A nanobody against a Clostridium PA14 domain-containing protein

The nanobody covered a patch of beta strands and adjoining loops on its target, a PA14 domain-containing protein from Clostridium. The surface mixed charged side chains with valines and a tyrosine. Nothing was tested at the bench: all structures and effects on binding were computed.

Target: MHRSINNVKNENIGYSEEAITNTTNNIQQDFKINIHNGKGFYETGTNNSFWSSLIITAKIFQPQNGVWDIVIRDKSKRNLVVYENHNVVHDKEISFKYKTGLKVNLIIEATWTQTKDTTLCGEISINY

Starting nanobody: QVQLQESGGGLVQAGGSLRLSCAASGNISSFAAAGWYRQAPGKEREFVAGITALGGTKYADSVKGRFTISRDNAKNTVYLQMNSLKPEDTAVYYCAVSRFYGRWKAEDYDYWGQGTQVTVSS

Co-folded model of the target and the binder:
Amino acid sequence: MHRSINNVKNENIGYSEEAITNTTNNIQQDFKINIHNGKGFYETGTNNSFWSSLIITAKIFQPQNGVWDIVIRDKSKRNLVVYENHNVVHDKEISFKYKTGLKVNLIIEATWTQTKDTTLCGEISINY
Amino acid sequence: QVQLQESGGGLVQAGGSLRLSCAASGNISSFAAAGWYRQAPGKEREFVAGITALGGTKYADSVKGRFTISRDNAKNTVYLQMNSLKPEDTAVYYCAVSRFYGRWKAEDYDYWGQGTQVTVSS
């Protein structure tokens, strides 16, 4: 079981704690992001090279209320935004296809309109 | 660190057009959000238009249909095309960008330009 690494320094960004489950053609991570001032992030990664497009899926389990803005960046491409969805709610699966180079290192940034701190819990899967 | 420089302001007759540009410098490869705000004398700064990294847009009701925000990612530049200008559009226009997506509130933006004056004569 591999640990997630949260190595981005930003005073408005939470950090994550997760367990990694790796199966035949799936890398799955549960995440817990402390949201500070309405913002937080989680970084995923793999050392695997991929020959085809990846299917990236994610879902939020907690909190059960609210609407989230989700932005996903490719860290290996100077934090290029590769996905955005501004209407993400509890238990709604988001999914996108992403063709990348040799390495997958994604940053998931989450924001919402609430000013109170909270903990955002969910999962992300990289399917190949 | 990002620095923003607006250009394209000036004096124009009512009914005319101007195109504002906001060139970003610094080391950020992309922003989650960018916007234009304006401030007339004696008034609070107000939202004009905003654009997300992948092209979602929002406009204030007072400019909808007349102004168009756009983004050139290769040049790291944001534009505001202003058509059918009215005297009430007279203001200092400010460009702003944010690392994180905000809900178009001024406090959600990380970097601001110095502003450019737009004056619309009747």

Numbering runs sequentially along each chain, with no antibody scheme. At the start, the binder's CDR2 lay against the target strand from V81 to E84, while CDR3 reached the target's K39, D69, R73, H86, E109, T111 and T113. Each step was made on the best design so far, called the reference.

1. With T52S/K105E, the binder's predicted hold on the target loosened. In CDR2, T52 had hydrogen-bonded to the target's E84, while K105 in CDR3 had no steady contact. The variant could not be placed with confidence, so neither the serine nor the charge reversal could be singled out. The starting design remained the reference.

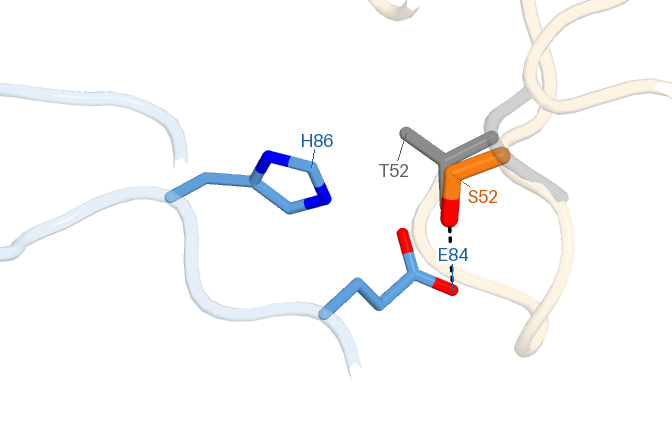
T52S near the target's E84 and H86, with the old side chain gray, the new one orange and target residues blue. Throughout, dashed lines are the polar contacts of just the one model drawn; the text counts only contacts that most of the models share.

2. Swapping in R99Y/A106P gave a stronger predicted binder, which became the reference. In CDR3, R99 had offered only a backbone hydrogen bond to the target's R73. Tyrosine kept it, added hydrogen bonds to R73 and N79, and packed against N7, V8 and R73. The binder's D110 and Y111 also reached the target's K9. A neutral ring plausibly suited the neighborhood of R73 better than another positive charge, although P106, without steady contact itself, may have helped by stiffening the loop.

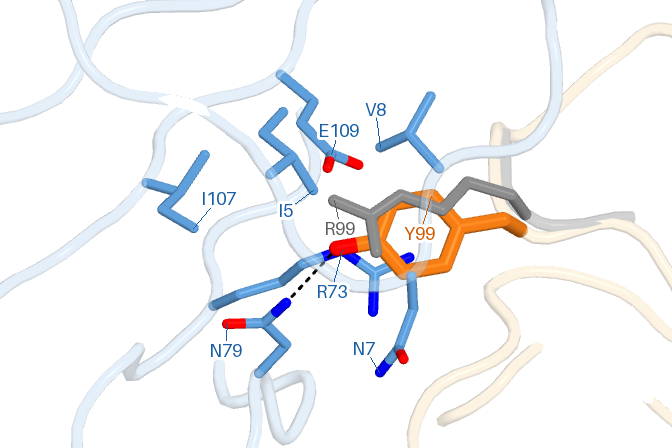
R99Y with the target's N7, V8, R73 and N79.

3. S29P/Y99R lowered predicted binding, and the reference stood. Restoring arginine left only the backbone bond to the target's R73, and the binder's contacts with K9 disappeared. In CDR1, proline lost the light touch of S29 on the target's L80 and V81. The result supported tyrosine at 99, though the proline may have shared the blame.

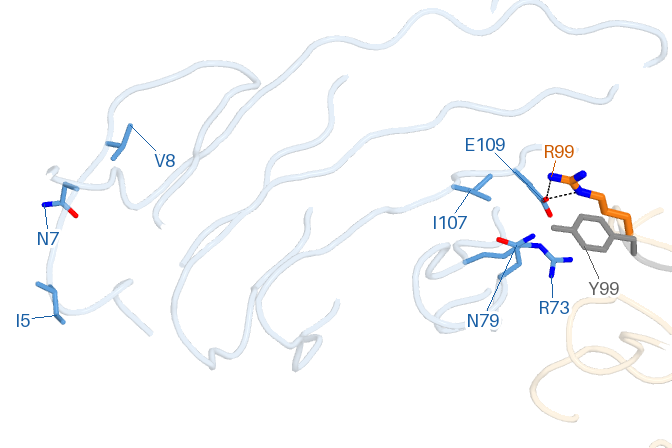
Y99R with the target's N7, V8, R73 and N79.

4. S29R/G56F was a roughly neutral change for predicted binding and was not kept. R29 rested on the target's L80, and F56 in CDR2 lay against E84 and H86, where glycine had only grazed E84. The binder's A53 gained a backbone hydrogen bond to E84. However, Y99 stopped packing on the target's N7 and R73, and D110 left K9, so gains and losses may have cancelled.

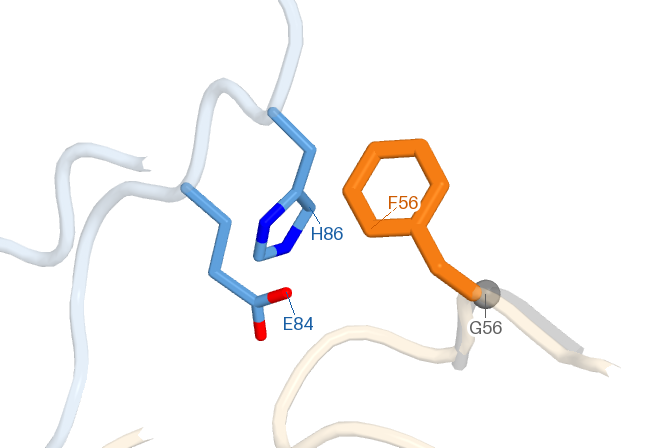
G56F beside the target's E84 and H86.

5. With F100W, the modelled hold tightened, and the variant became the reference. In CDR3, phenylalanine had packed against the target's I13, K39 and E109. Tryptophan kept K39 and E109, exchanged I13 for I5, and added G40 and a hydrogen bond to T111. The binder's S30 settled on N79, while contacts with N7 and K9 were lost. The broader indole probably covered the strands better, helped by the absence of a side chain at the target's G40.

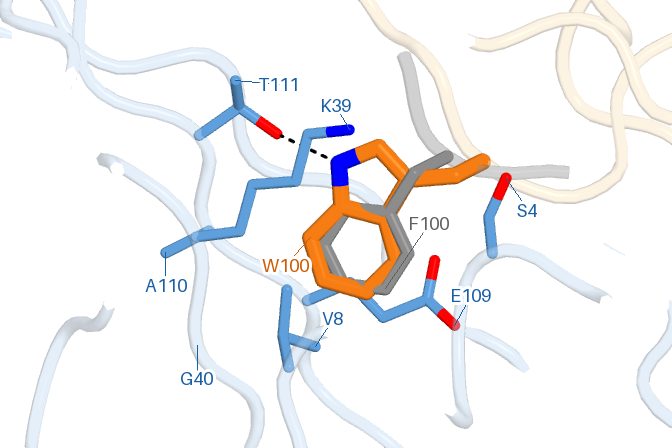
F100W with the target's K39, G40, E109 and T111.

6. Swapping in R103N/K105E left a far weaker predicted binder, which was discarded. In CDR3, R103 had packed against the target's D69 and formed a salt bridge with it, while K105 had just brushed T115. No reliable pose emerged. Asparagine is too short and lacks the charge to replace that arginine, and a new glutamate near an acidic site may have compounded the loss.

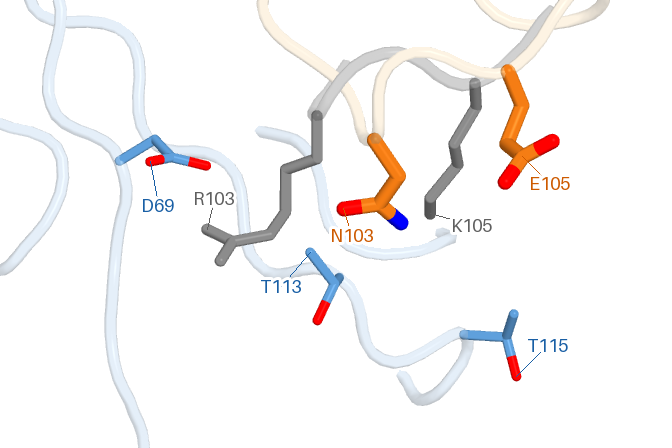
R103N/K105E near the target's D69, T113 and T115.

7. A34M, in CDR1, left predicted binding about level, and the reference stayed. Neither alanine nor methionine made steady contact with the target. The binder's S30 lost its packing on N79, and Y99 lost packing and a hydrogen bond at R73, without evident cost. Extra bulk away from the interface brought no benefit.

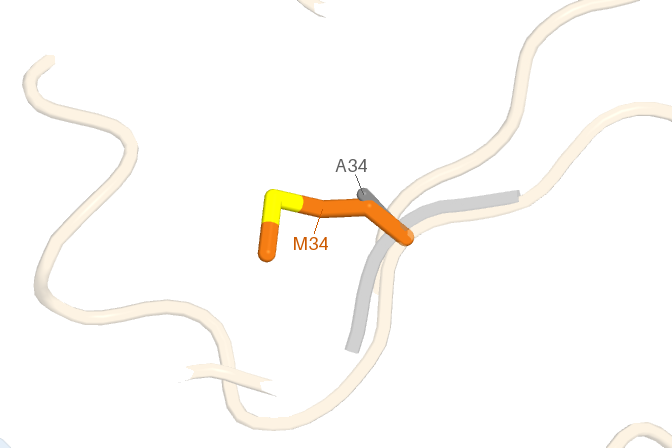
A34M, with no target residue close enough to be drawn.

8. T52S/G102N was an improvement for predicted binding and became the reference. Serine kept threonine's hydrogen bond to the target's E84, and N102 in CDR3, like the glycine before it, had no steady contact. The binder's R103 gained a hydrogen bond to the backbone of H86, but W100 and Y101 lost theirs to T111, and D108 lost a salt bridge with K39. These contacts did not readily explain the gain, and neither replacement could claim it alone. Serine was evidently tolerable here, which cast suspicion on K105E in step 1.

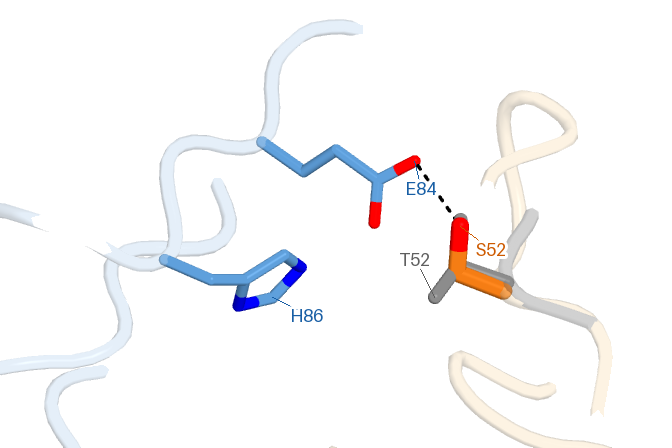
T52S beside the target's E84 and H86.

9. With L54E/R103L, the predicted hold loosened sharply, and the reference was retained. In CDR2, L54 had packed against the target's V81, Y83 and E84, with a backbone hydrogen bond to E84. Glutamate put a negative charge by that partly nonpolar, partly acidic patch, while leucine at 103 could supply neither the salt bridge to D69 nor the side-chain bond to H86. Either could account for the lack of a trustworthy pose.

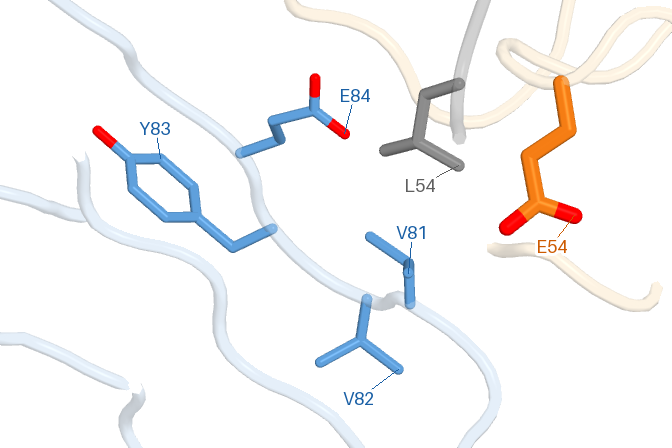
L54E against the target's V81, Y83 and E84.

10. Swapping in L54I gave a weaker predicted binder, so leucine stayed. Isoleucine touched the same target residues, V81, Y83 and E84, and kept the backbone hydrogen bond, leaving the loss unexplained by contacts. Branching closer to the backbone may have fitted less well, suggesting that shape mattered as well as hydrophobicity.

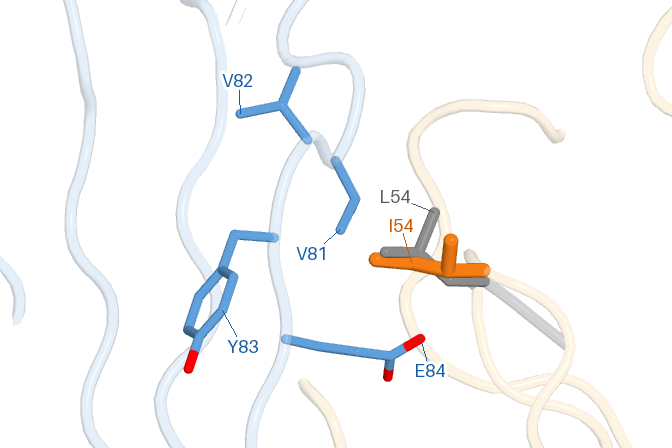
L54I against the target's V81, Y83 and E84.

11. A32M sent predicted binding far below the reference and was dropped. In CDR1, alanine had sat just within reach of the target's V71 and R73. Methionine packed against V71, V81 and E84, while the binder's R103 lost its packing on D69. Despite the new contacts, the longer side chain probably crowded the center of the interface and disturbed the seating of CDR3.

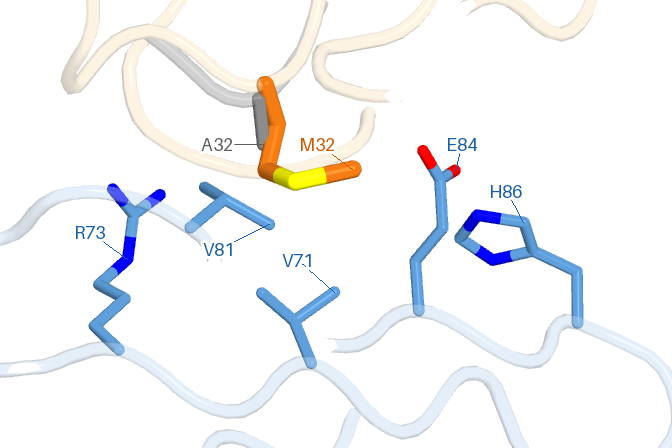
A32M among the target's V71, R73, V81 and E84.

12. W100F/R103K was a large setback for predicted binding and was not adopted. Phenylalanine still lay on the target's K39 and E109 but no longer covered G40. Lysine preserved the salt bridge to D69 and the contact with T113, yet lost the packing on D69 and the bond to the H86 backbone. Step 5 had already favored tryptophan; arginine's flat group, able to donate several hydrogen bonds, probably mattered too.

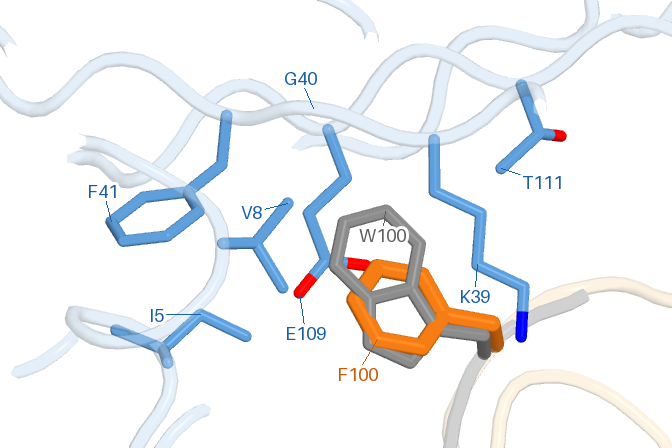
W100F with the target's K39, G40 and E109.

13. With W100F/R103N, the computed hold was far looser, and the reference was unchanged. The smaller ring replaced the indole over the target's K39, G40 and E109, and asparagine removed the charge that had paired with D69. Step 12 had still yielded a pose with the same phenylalanine, whereas this variant had no dependable one, pointing to the value of a long, positive side chain at 103.

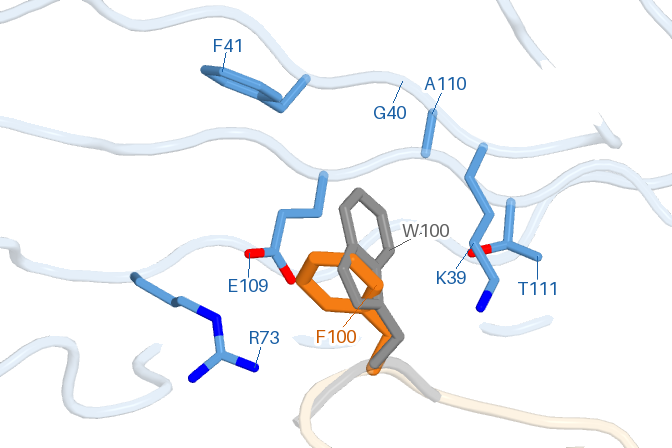
W100F near the target's K39, G40 and E109, with the variant laid onto the earlier design's pose.

14. Swapping in W100E/R103Y left a far weaker predicted binder, again set aside. Glutamate removed the ring from the target's K39 and G40 and risked repulsion from E109, while tyrosine could not form the salt bridge to D69. The complex could not be modelled confidently, so the two effects remained inseparable.

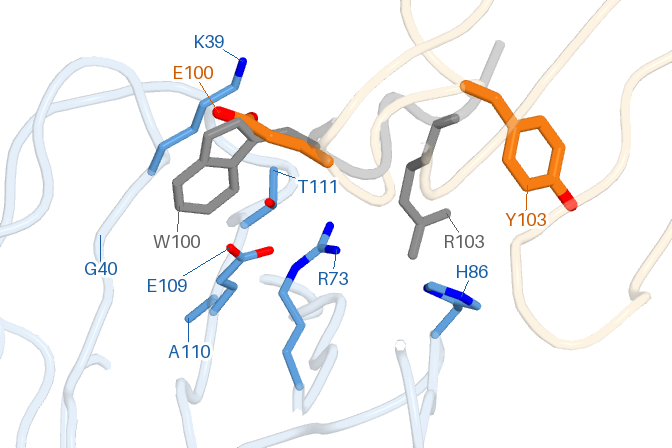
W100E/R103Y near the target's K39, G40, H86 and E109, with the variant laid onto the earlier design's pose.

15. Y99E/W100F brought predicted binding down and was not carried forward. Y99 had packed against the target's R73 and E109 and hydrogen-bonded to both and to N79. Glutamate kept the backbone bond to R73 and found hydrogen bonds to S4 and the I5 backbone, but sat close to the like-charged E109. F100 contacted the target's I13, K39, G40 and E109. Repulsion and reduced aromatic surface probably both contributed.

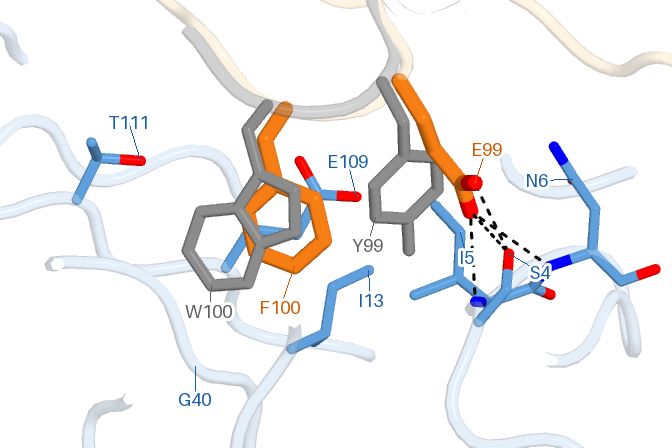
Y99E/W100F near the target's S4, I5, G40 and E109, with the old binder laid onto the new pose.

The best design was the reference from step 8, carrying T52S/R99Y/F100W/G102N/A106P. It had a confidently modelled interface and was predicted to bind far better than the starting nanobody.

Final nanobody: QVQLQESGGGLVQAGGSLRLSCAASGNISSFAAAGWYRQAPGKEREFVAGISALGGTKYADSVKGRFTISRDNAKNTVYLQMNSLKPEDTAVYYCAVSYWYNRWKPEDYDYWGQGTQVTVSS

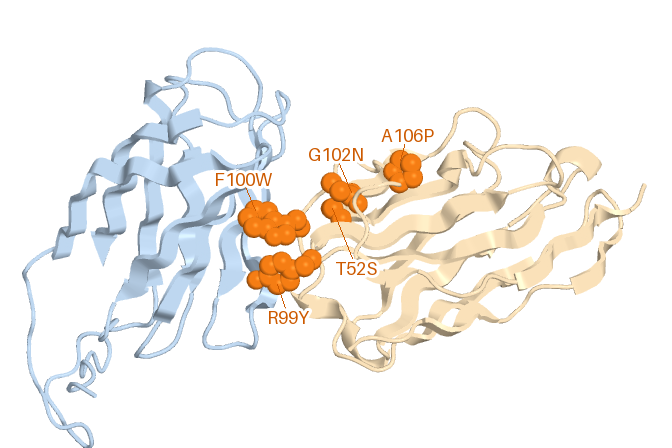
The final complex, with the target pale blue, the binder pale orange and side chains that differ from the start as orange spheres.

The predictions favored an interface carried by CDR3. Tyrosine at binder position 99 suited the target's R73, N79 and E109, and tryptophan at 100 covered K39, G40 and E109. The binder's Y101, never varied, rested on D69 and H86. Arginine at 103 paired with the target's D69 and reached the H86 backbone; every variant lacking it fared far worse, although each carried a second replacement.

Outside CDR3, the predictions favored leucine at binder position 54 against the target's V81, Y83 and E84, a small hydroxyl side chain at 52 for E84, and alanine at 32. They argued against bulk at 32, isoleucine at 54 and a smaller ring at 100. Glutamate at 54, 99, 100 or 105 appeared only in poorer designs, always with another replacement, which counsels caution with negative charge on a surface presenting D69, E84 and E109.